Client: The target is an amidohydrolase-related domain-containing protein from Actinomycetes.

Target sequence: MFRASAPLVDTHAHIFYRGLTPTANARYVPHYDATLDQYLSVLTAHGVARGVLVQPSFLGSDNSYLLTALAAEPDRLRGVVVVDDATLQCELSEERVRALDAAGVRGVRLNLVGQPVPDLFSASWMVAGEVMADSRWHLEIQASGQQWLELAPALSAWPTKLVIDHLGLPKREHPGAIEAVLNLAGLDKCWVKVSAPYRSSYDQAESIFSLFLKRGSTDRLLYGSDWPFTRHEDNGYPELLAWARKLAGEELLNRMMTTNAYTLLEWPAESDNLVAEPILQRPN

Starting minibinder: MSERERRLREALEAIEEHLGVRPEDVLAALPPETILVLAERARRGGPELRALKLVLRRAVREARRRR

Consultant: All structures and binding effects discussed here are computed predictions, not measurements.

Client: Can the binder mutation E48S be regarded as beneficial for engaging the target?

Consultant: No, it is predicted to be detrimental, so the starting design remains the running best. Serine shortens this helix 4 side chain and removes its charge. Neither design has a reliable placement on the target, so contacts cannot explain the loss.

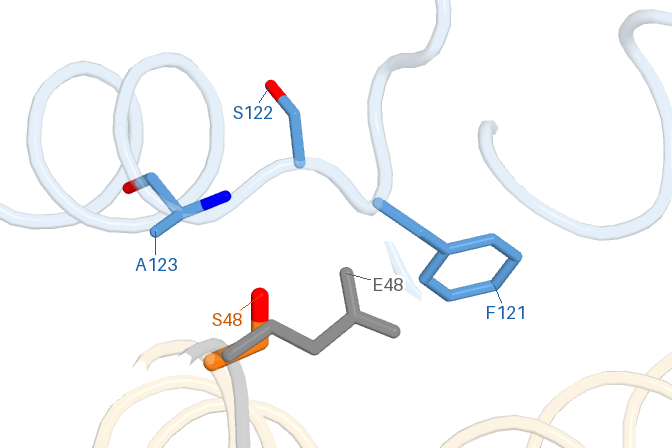
E48S near target F121, S122 and A123, with the old side chain gray, the new one orange and target residues blue. In every panel, a dashed line is a polar contact in that particular model; the text counts only contacts that most of the models share.

Client: Is the L38M, V55M mutant a stronger or weaker binder than the running best?

Consultant: Stronger, by prediction, and both mutations carry forward. The binder now settles into a defined position: its M38, in helix 3, rests on target F121, while its M55, in helix 4, meets target F121, M126 and A157. Flexible methionines plausibly mould to this hydrophobic patch, though neither can take sole credit.

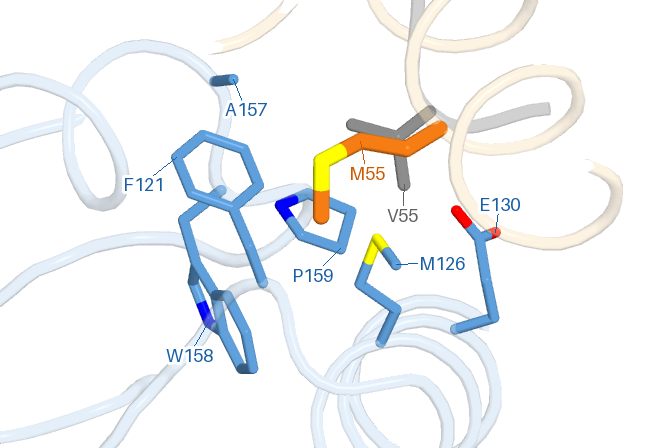
V55M with target F121, M126, E130, A157, W158 and P159.

Client: How does the L54R mutant fare compared with the running best?

Consultant: It is predicted to fare better, and is kept. Leucine in binder helix 4 only grazes target E130, whereas arginine lies against it. A long, positive side chain probably suits that acidic neighbour better.

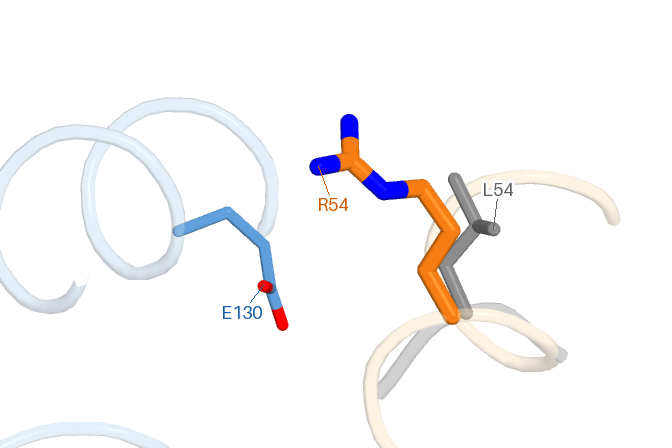
L54R with target E130.

Client: Tell me if P31S with T34V compromises binding.

Consultant: Yes, predicted binding is severely compromised, and the pair is dropped. Binder loop residue P31 rests on target S156, and T34 in binder helix 3 both touches target P153 and hydrogen-bonds to its backbone. The mutant has no dependable docked position. Valine lacks the hydroxyl for that bond, and serine may loosen the loop; either could be responsible.

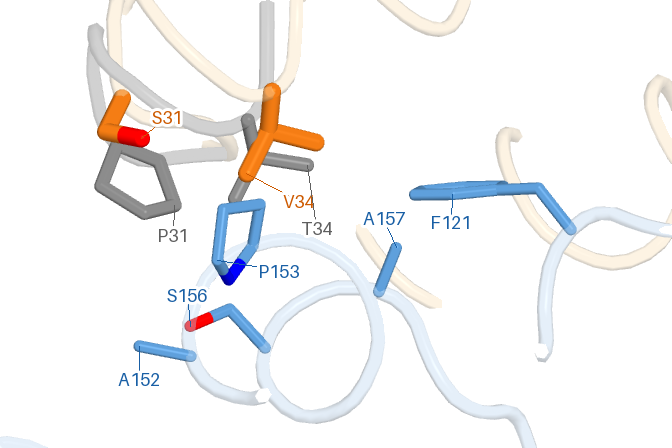
T34V and P31S with target F121, A152, P153, S156 and A157.

Client: Is it true that R41L with E48K would leave binding unaffected?

Consultant: No, modelled binding drops sharply, so the running best stands. R41 in binder helix 3 forms a salt bridge with target D119, lies against target F121 and hydrogen-bonds to its backbone. Leucine can make neither polar interaction. Lysine reverses the charge of binder E48, which skims target F121, S122, A123 and M126. The mutant docks unconvincingly, and the two effects cannot be separated.

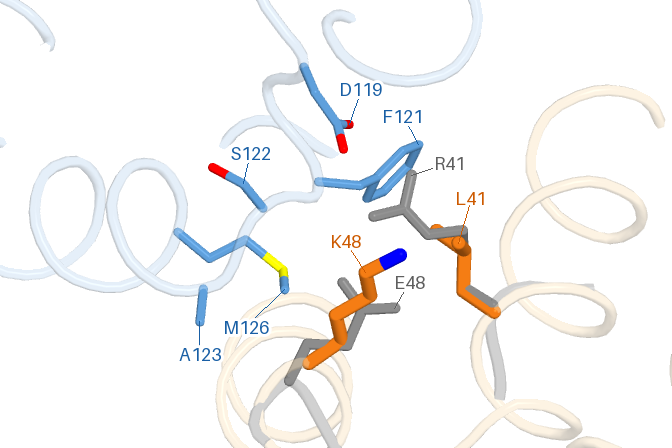
E48K and R41L laid onto the earlier design's pose, with target D119, F121, S122, A123 and M126.

Client: Would A51P with R64A help or hurt the interaction?

Consultant: Help, the predictions say, and both join the running best. In binder helix 4, A51 touches only target M126, while proline also reaches A123 and V127. Binder E48 settles against target S122 and M126 too. Binder position 64 makes no lasting contact before or after, so the proline ring's broader fit is a plausible explanation, although it is not tested alone.

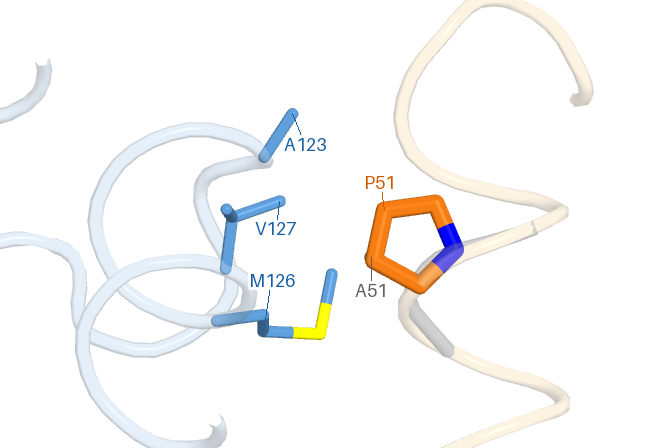
A51P with target A123, M126 and V127.

Client: Can M38F with E48Q be regarded as beneficial?

Consultant: No, the pair is predicted to be highly detrimental and is discarded. Binder F38 still meets target F121 and adds A157, but binder M55 loses its hold on F121. Binder E48 sits against target S122, A123 and M126, whereas glutamine merely brushes that area. The rigid ring may displace its neighbour, or the looser contact at position 48 may be the cost.

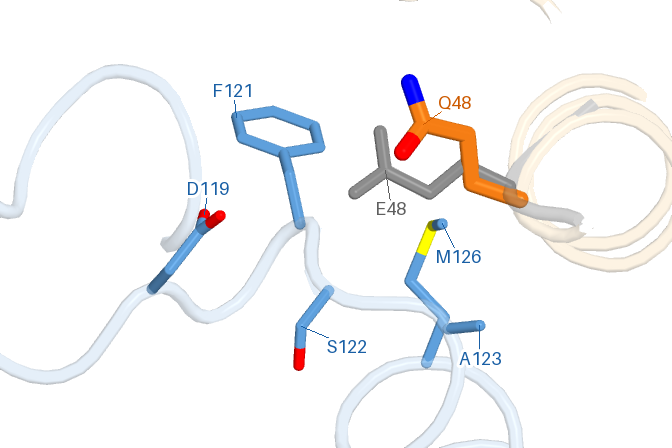
E48Q with target D119, F121, S122, A123 and M126.

Client: Is the L52K, R66G mutant stronger or weaker than the running best?

Consultant: Much weaker in the predictions, so neither mutation stays. L52 in binder helix 4 nestles against target F121 and M126, while binder R66 only grazes target D188. The mutant finds no clear binding position. Putting a charge into the hydrophobic patch is the likelier cause, though glycine could also fray the helix end.

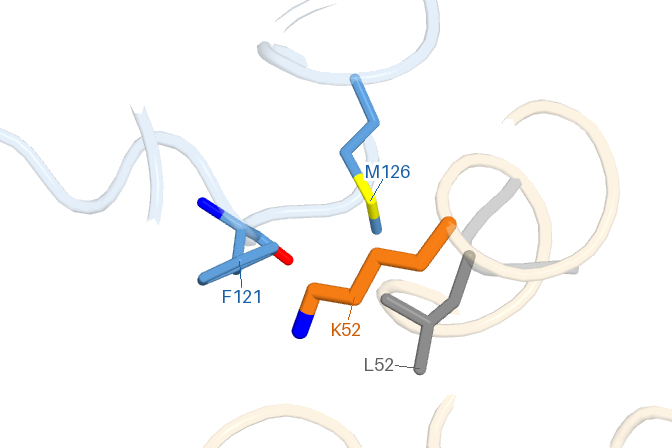
L52K laid onto the earlier design's pose, with target F121 and M126.

Client: Could you describe briefly how the E48W, R66K mutant fares?

Consultant: It is predicted to fare far worse than the running best, which stays. With no trustworthy placement, it offers no clear substitute for binder E48's contacts with target S122, A123 and M126. R66K conserves charge at the interface's fringe, so suspicion falls mainly on the bulky tryptophan.

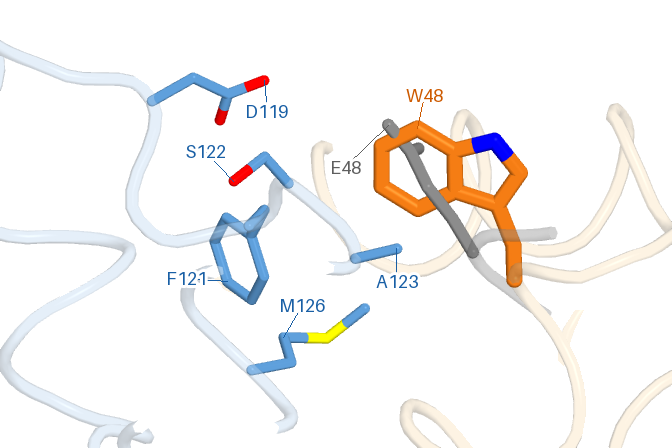
E48W with target D119, F121, S122, A123 and M126.

Client: Tell me if L19F with E48D compromises binding.

Consultant: Yes, computed binding suffers greatly, and both are rejected. Position 19, in binder helix 1, has no persistent target contact either way. Binder D48 keeps the charge and the contact with target A123, but loses S122 and M126, while binder P51 loses target V127. Aspartate may simply be too short, although an effect of L19F on the fold cannot be excluded.

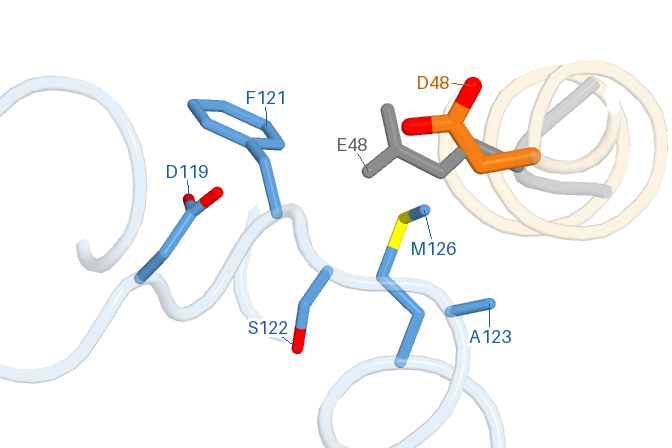
E48D with target D119, F121, S122, A123 and M126.

Client: Is it true that R41H with R54E would leave binding unaffected?

Consultant: No, binding is expected to fall steeply, so both arginines stay. Binder H41 still touches target F121, but loses the hydrogen bond to its backbone and the salt bridge to target D119. Binder R54 forms a salt bridge with target E130 in the running best; glutamate brings a like charge and hardly meets it. Both losses probably matter.

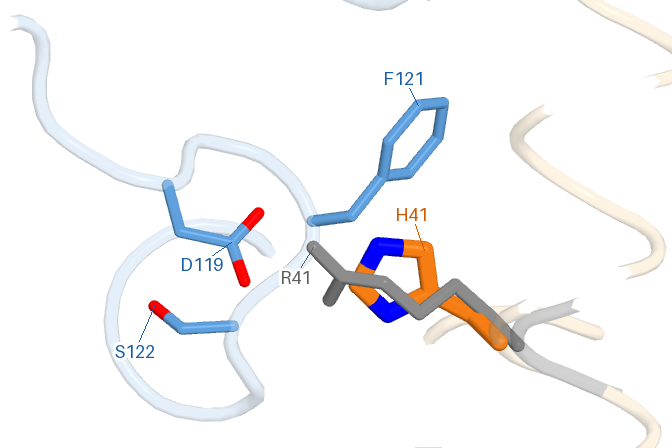
R41H with target D119, F121 and S122.

Client: Would M55F help or hurt?

Consultant: It hurts predicted binding, so methionine stays. Both side chains contact target F121, M126, A157, W158 and P159. Phenylalanine also reaches target E130, while binder R54 loses its packing and salt bridge there, and binder E48 loses target S122. The ring seems to gain its extra contact at its neighbours' expense.

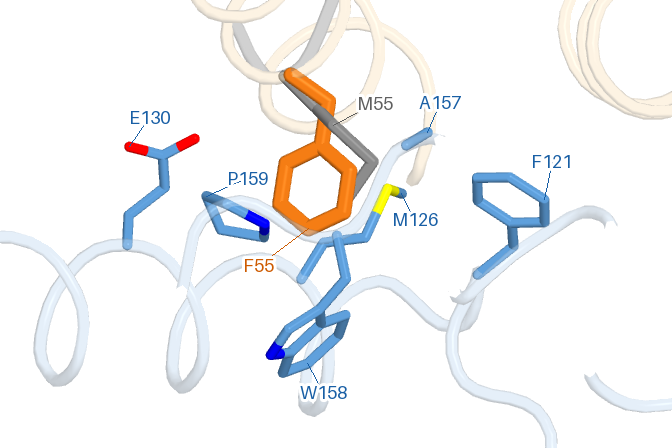
M55F with target F121, M126, E130, A157, W158 and P159.

Client: Can L30V with P47L be regarded as beneficial?

Consultant: No, these loop mutations are predicted to be very detrimental and are left behind. Binder L30 leans on target A157, a contact the shorter valine does not sustain. Binder P47 just skims target A123, whereas leucine lies against target F121, and binder R41 loses its packing and hydrogen bond there. Competition for F121 could contribute, as could the lost A157 contact.

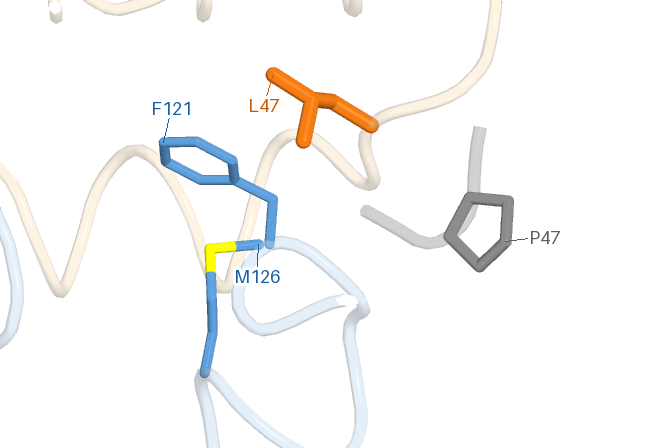
P47L with target F121 and M126, the old binder laid onto the new pose.

Client: Is the E48M mutant a stronger or weaker binder than the running best?

Consultant: Far weaker, by prediction, so glutamate is retained. Binder E48 sits near the like charge of target D119, so a neutral replacement might seem attractive. Yet glutamate fits against target S122, A123 and M126, and the methionine mutant has no well-defined placement. This single mutation shows that the position matters, though the contacts do not fully explain why.

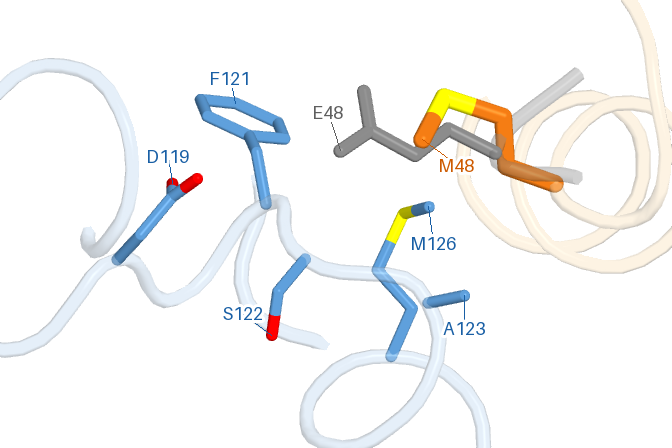
E48M with target D119, F121, S122, A123 and M126.

Client: Which design is best overall?

Consultant: The one carrying L38M, A51P, L54R, V55M and R64A. It is predicted to bind far better than the start, with a confidently modelled interface.

Final sequence: MSERERRLREALEAIEEHLGVRPEDVLAALPPETILVMAERARRGGPELRPLKRMLRRAVREAARRR

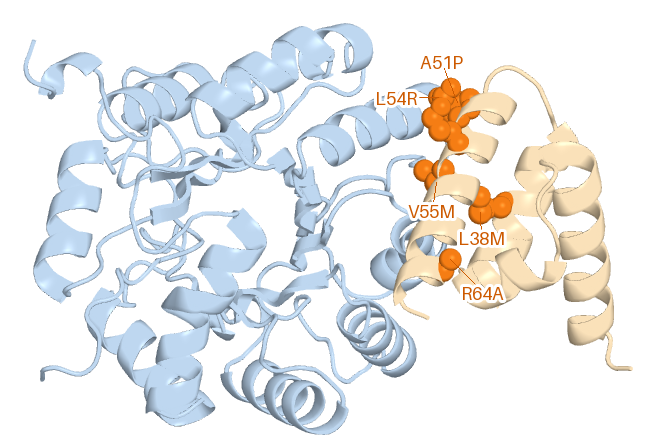
The whole final complex, with the target pale blue, the binder pale orange and side chains that differ from the start as orange spheres.

Client: What does this target want from a binder?

Consultant: The predictions favor nonpolar cover for the patch around target F121, M126 and A157: flexible methionines at binder positions 38 and 55, supported by V37, P51 and L52. Binder L30 and P31 extend that cover over target A157 and S156, and binder T34 offers a hydroxyl to the backbone of target P153.

Around the patch, they favor long, positive side chains facing acids, with binder R41, R54 and R58 pairing with target D119, E130 and D134 respectively. The roles of binder V37 and R58 rest on modelled contacts alone. At binder position 48, glutamate is preferred: serine and methionine each lose alone, and lysine, glutamine, tryptophan and aspartate lose alongside other mutations.

The predictions argue against phenylalanine at binder position 55. On the less direct evidence of paired mutations, they also discourage phenylalanine at 38, a positive charge at 52, leucine at 47, and giving up the binder's loop contacts at 30 and 31 or its polar interactions at 34, 41 and 54.